The target is a glyoxalase superfamily protein from Robertkochia.

Target sequence: MVLNLKEIHPVLPVKDVKLALNFYTKQLGFELCFMDSENAPGYAGVRKEGAEIHLQWHHSSEWVDGIDRPQLRILCADPDILFRAWRHLVGNEEAGLRDTPWGTREFGVYDPDGNGLIFYRNI

Starting minibinder sequence: MSLAEKVLQRARSFPKPEGIIFWVRDDNGRRHRVEVEAVDGKYIFYVYDEDGNLVETVTAPVQ

Predicted structure:
């Protein structure tokens, strides 16, 4: 069977694509998949296993008080292992590893631009 | 699939691959950096191994 819809590649706004690439590759272990320029990238992609995320330059003026940035919910097999590796990146207790009332085990990480990554499994 | 075929397949995800830098893996899992230029109505893909050596060039028409 040929699937027509194959993948979703979320596009996250970032103030500096190089800095974002450094965070995703060095801190979260994603791999760089492509970039539109080596010296001054405006658009790039990173992937870890089955998750591919794109990073798009946005002017820093977008980051005003109360801005709502994207949050990605990333279904994974074992959020506990990821939490142990990335505990130092979890910014507050509310984003820490927990069992939720709606039936998930999850935690969250925010990138430097305020985009959220919620890693979860169903219970 | 050959490395050249993997390069061309990956390049199709870009509307205009000229100037894009991207990576593909061969069947042994080794990553190859690919740089693209457009010359005389065709794309030329320069394929580099992990040590930075040019190991292949692939040509395809601009379409």

Every structure and binding outcome here is predicted by computation, and none is measured.

The binder's loop residue I20 rests against the target's D36. Is it correct to say that I20K outperforms the starting design in predicted binding? No, it falls far short, and no reliable bound structure emerges. Lysine might seem a natural partner for aspartate, but this spot probably needs a nonpolar surface more than an opposite charge. The starting design remains the incumbent, the best so far.

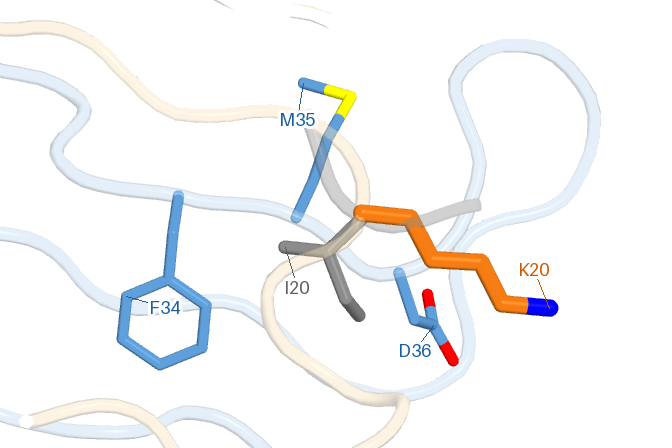
I20K near the target's F34, M35 and D36, with the old side chain in gray, the new one in orange and target residues in blue. In every panel, a dashed line is a polar contact in that particular model; the description keeps to bonds found in a majority of the models.

In the binder, F22 leans on the target's F34, while R31 forms a salt bridge with the target's E31 and a hydrogen bond to its L32 backbone. What is the expected outcome of F22Y with R31F? Binding is likely much impaired, and the model cannot place the candidate with confidence. Phenylalanine cannot supply arginine's polar bonds, though the added hydroxyl at position 22 could also be responsible.

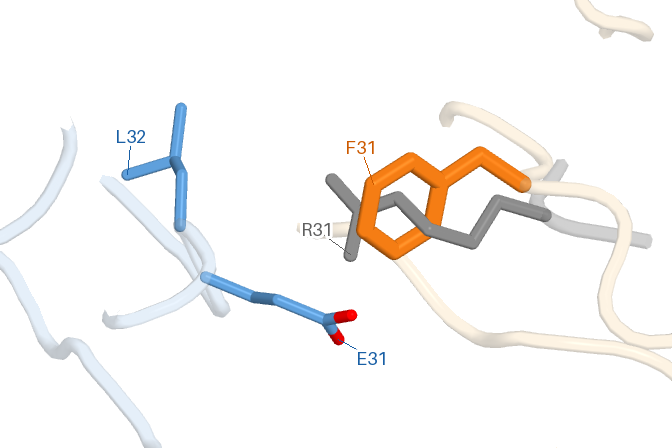
R31F beside the target's E31 and L32.

I21, in the binder's first strand, pairs backbone to backbone with the target's M35 and lies against M35 and E38. Suppose I21F were introduced: what would happen to binding? It would probably weaken, and the binding mode becomes uncertain. Isoleucine's branched shape suits a strand, whereas a rigid ring may fit this space poorly.

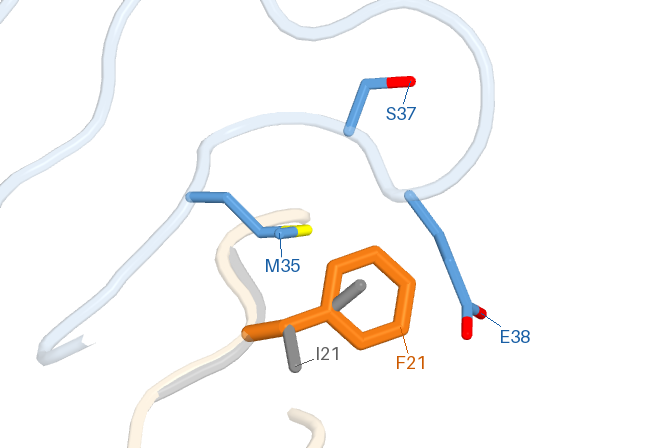
I21F with the target's M35, S37 and E38.

Besides I21 on the target's M35 and E38, the binder has G19 grazing M35 and D36, and W23 covering L32, C33 and F34 while bonding to the C33 backbone. Do G19H, I21V and W23I together make the modelled association less stable? Yes, much less, with no trustworthy arrangement left. Shrinking both strand residues plausibly removes packing, but the loss of a flexible glycine may also matter.

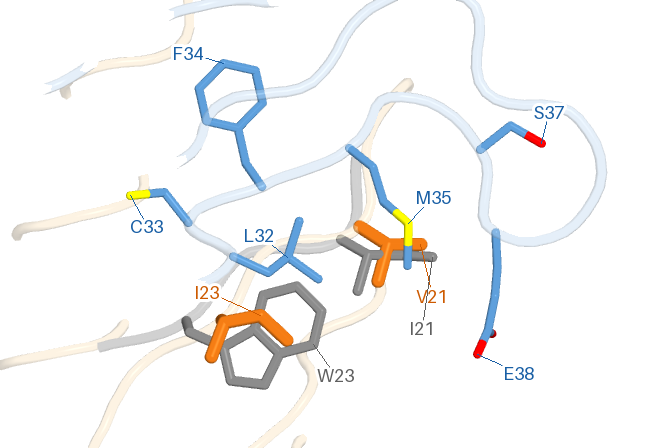
W23I and I21V along the target's L32 to M35, S37 and E38.

The binder's I20 meets the target's D36, and its R25 forms a salt bridge with the target's E31. What do I20H and R25H do to predicted affinity? They reduce it, and the candidate finds no convincing position. Histidine is more polar than isoleucine, and shorter than arginine and mostly uncharged, so either change could be at fault.

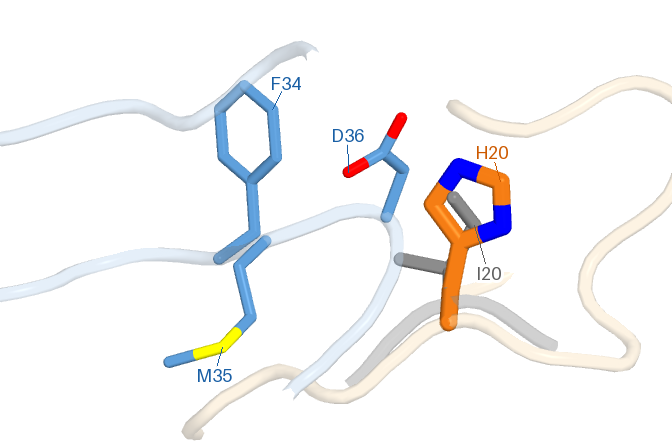
I20H near the target's F34, M35 and D36.

The binder's F14, I20 and R25 contact the target's F34, D36 and E31, respectively. Do F14D, I20K and R25K improve complementarity? No, predicted binding worsens greatly, and the modelled complex is unreliable. I20K is already very costly alone, so this says little about the other changes, although aspartate is an unlikely partner for an aromatic ring.

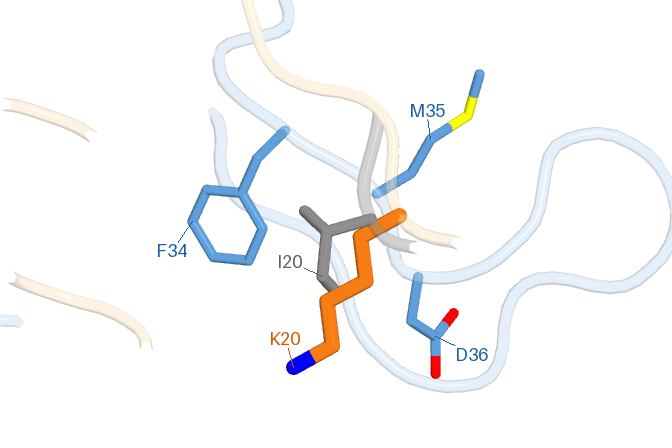
I20K near the target's F34, M35 and D36, with the candidate laid onto the earlier design's pose.

In the incumbent, I20 touches the target's D36, W23 spans its L32 to F34, and R25 pairs with its E31. Is it correct that I20F, W23F and R25Y together outperform the incumbent? Yes, predicted binding improves, and all three are carried forward.

F20 reaches the target's F34 as well as D36, and F23 adds M35 to the contacts tryptophan had. Y25 lies against the target's E31 and hydrogen-bonds to the L32 backbone, while the binder's R31 gives up its bonds to both. The binder's I21 now touches the target's S37, and its R10 settles on C33, near the like-charged R47. Broader packing seems to outweigh the lost salt bridges, but no single change can take the credit.

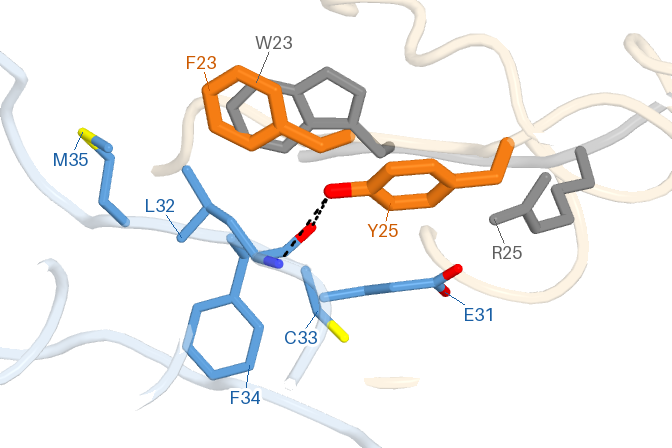
W23F and R25Y against the target's E31 to M35.

The binder's F20 and F22 now both touch the target's F34, and F23 lies across L32 to M35. What is the expected outcome of F20H, F22L and F23R? Binding is likely far poorer, with no dependable placement. Putting a charge on this largely nonpolar stretch is a plausible cause, but the three effects cannot be separated.

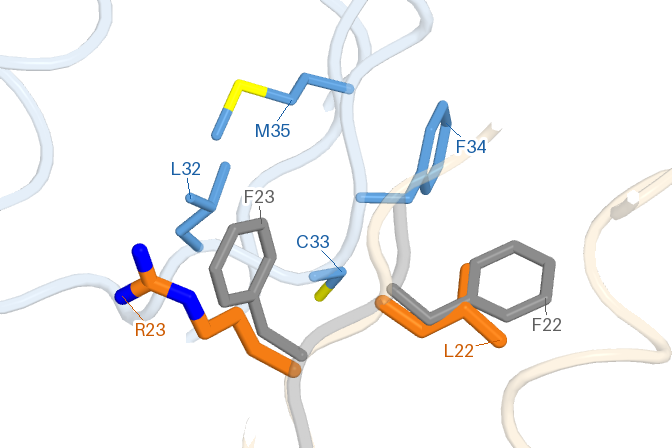
F23R and F22L facing the target's L32, C33, F34 and M35.

The binder's Y25 rests on the target's E31 and hydrogen-bonds to the L32 backbone. Suppose Y25F were introduced: what would follow? Binding would probably weaken sharply. The ring still meets E31, but the hydrogen bond goes with the hydroxyl. The binder's F23 also loses its packing on the target's C33 and F34, and I21 leaves S37, suggesting that this bond helps seat the whole strand.

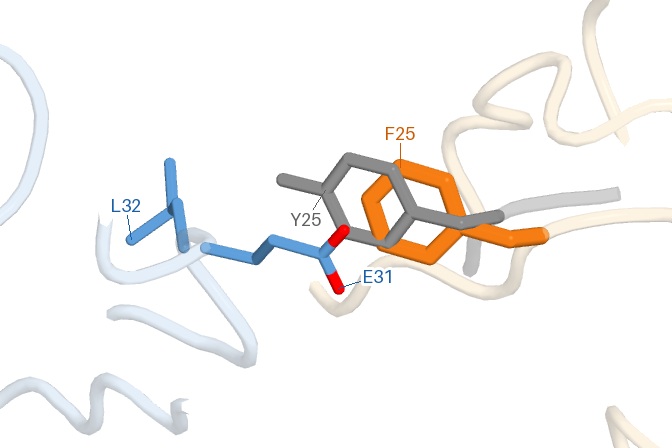
Y25F beside the target's E31 and L32.

The binder's G19 brushes the target's D36, F20 sits on F34 and D36, and R31 only skims L32. Do G19D, F20Y and R31F make the modelled association less stable? Yes, it becomes less stable. D19 and Y20 keep the old contacts, but F31 has no lasting one, and I21 slips off the target's S37. Placing aspartate near the target's D36 may be unfavorable, as may losing the arginine.

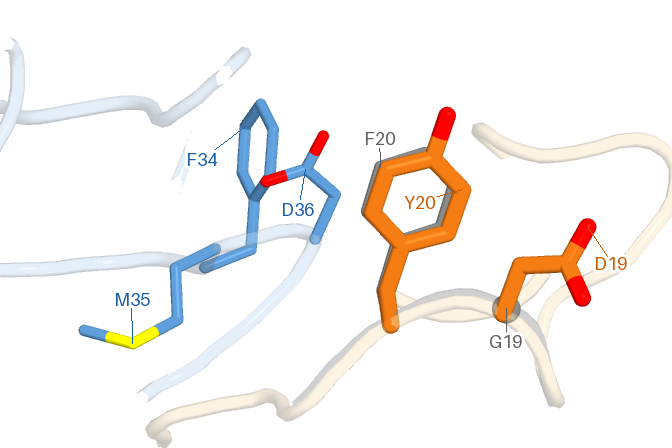
F20Y and G19D near the target's F34, M35 and D36.

The binder's F22 lies against the target's F34. What does F22L alone do to predicted affinity? It raises it, and the change joins the incumbent. L22 only lightly touches the target's C33 and F34, so added contact does not explain the gain. A smaller side chain may let its neighbors settle better. The same change was part of a much poorer candidate with F20H and F23R, which shows how a group can hide a useful member.

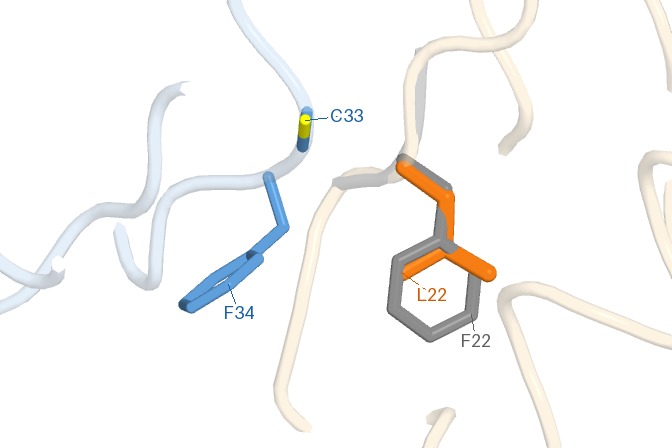
F22L next to the target's C33 and F34.

The binder's Y25 now rests on both E31 and L32 of the target, still bonded to the L32 backbone. Does Y25K improve complementarity? No, predicted binding becomes much worse. K25 touches E31 and forms a salt bridge with it, but loses both the packing and the bond at L32. As with Y25F, contact with E31 appears insufficient.

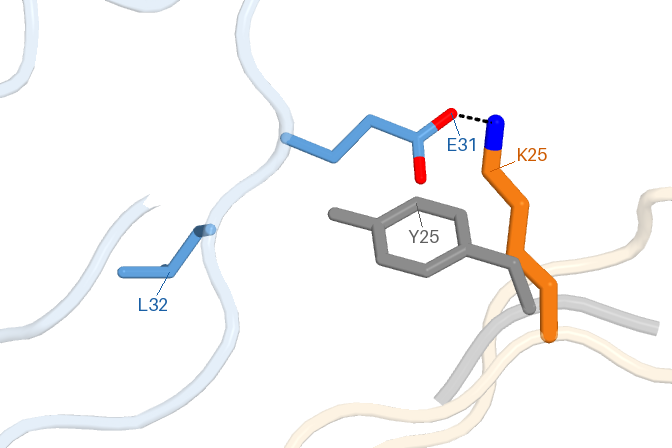
Y25K with the target's E31 and L32.

Q9 and R12, in the binder's first helix, make no lasting contact with the target. Is it correct that Q9E with R12A outperforms the incumbent? Yes, predicted binding is better, and both changes are kept. Neither new residue engages the target, so contacts offer no explanation. An effect on the helix or on overall charge is possible.

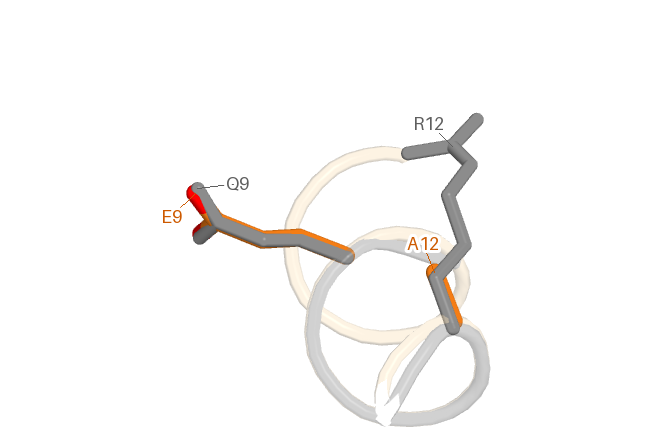
Q9E and R12A, with no target residue near enough to draw.

In the same helix, R10 lies on the target's C33 and forms a salt bridge with E52, though it is also close to the positive R47. What is the expected outcome of R10A? Binding is likely impaired. Alanine makes no sustained contact, although the binder's I21 regains a touch on the target's S37. Arginine's packing and salt bridge apparently outweigh any repulsion.

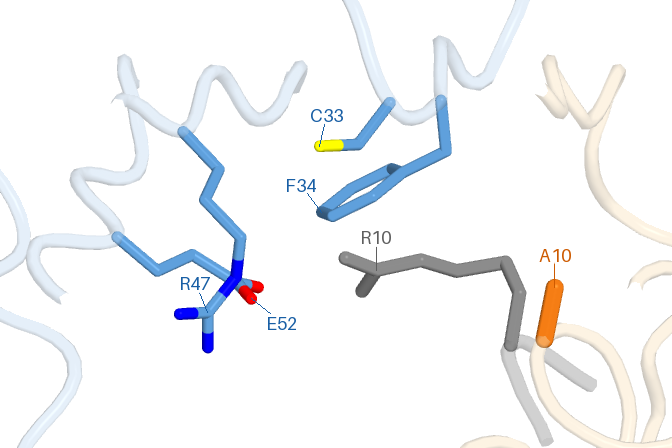
R10A with the target's C33, F34, R47 and E52.

R31, in the binder's second strand, makes only glancing contact with the target's L32. Suppose R31L were introduced: what would happen? Binding would probably weaken greatly. L31 has no steady hold on the target, and the binder's Y25 stops packing against L32. The arginine may help position that tyrosine, and its value would fit the poorer results of both candidates containing R31F.

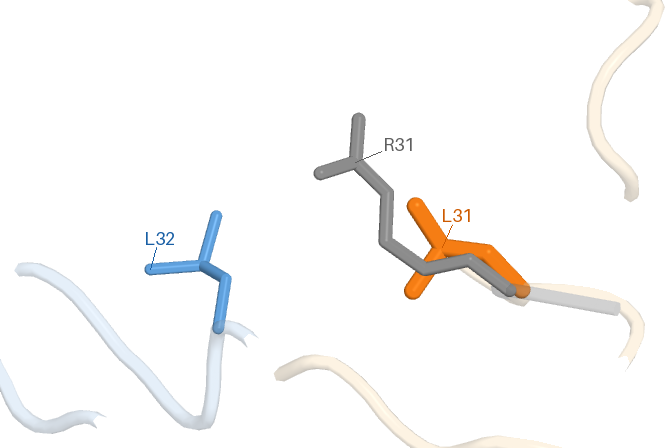
R31L near the target's L32.

The binder's V36, also in the second strand, has no persistent contact with the target. Does V36T make the modelled association less stable? No, stability is about the same, and the incumbent keeps valine. Threonine likewise stays clear of the target, and its similar branched shape probably suits the strand equally well.

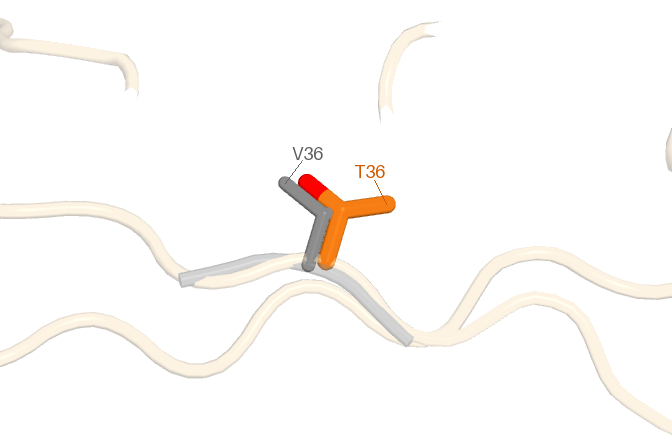
V36T, with no target residue close enough to show.

The best design overall carries Q9E, R12A, I20F, F22L, W23F and R25Y. It is predicted to bind far better than the start, with a confidently modelled interface.

Final sequence: MSLAEKVLERAASFPKPEGFILFVYDDNGRRHRVEVEAVDGKYIFYVYDEDGNLVETVTAPVQ

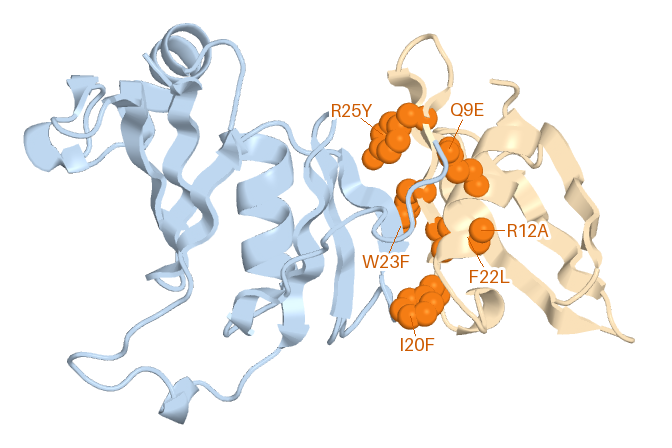
The final complex, with the target in pale blue, the binder in pale orange and side chains that differ from the start as orange spheres.

The predictions favor a binder strand that pairs with the target's backbone at C33 and M35, through binder positions 23 and 21. Isoleucine suits 21, leucine is preferred to phenylalanine at 22, and the best design uses phenylalanines at 14, 20 and 23 around the target's F34. Position 25 favors tyrosine, whose hydroxyl appears to anchor the strand at the target's L32. Binder arginines complete the interface: R10 pairs with the target's E52, R31 seems to support Y25, and R33, never varied, pairs with the target's E38. Glutamate at 9 and alanine at 12 are favored as a pair.

The predictions argue against lysine at binder position 20, phenylalanine at 21, phenylalanine or lysine in place of Y25, and nonpolar replacements for R10 or R31. Above all, they discourage giving up packing or a backbone hydrogen bond just to put a positive charge beside an acidic target residue.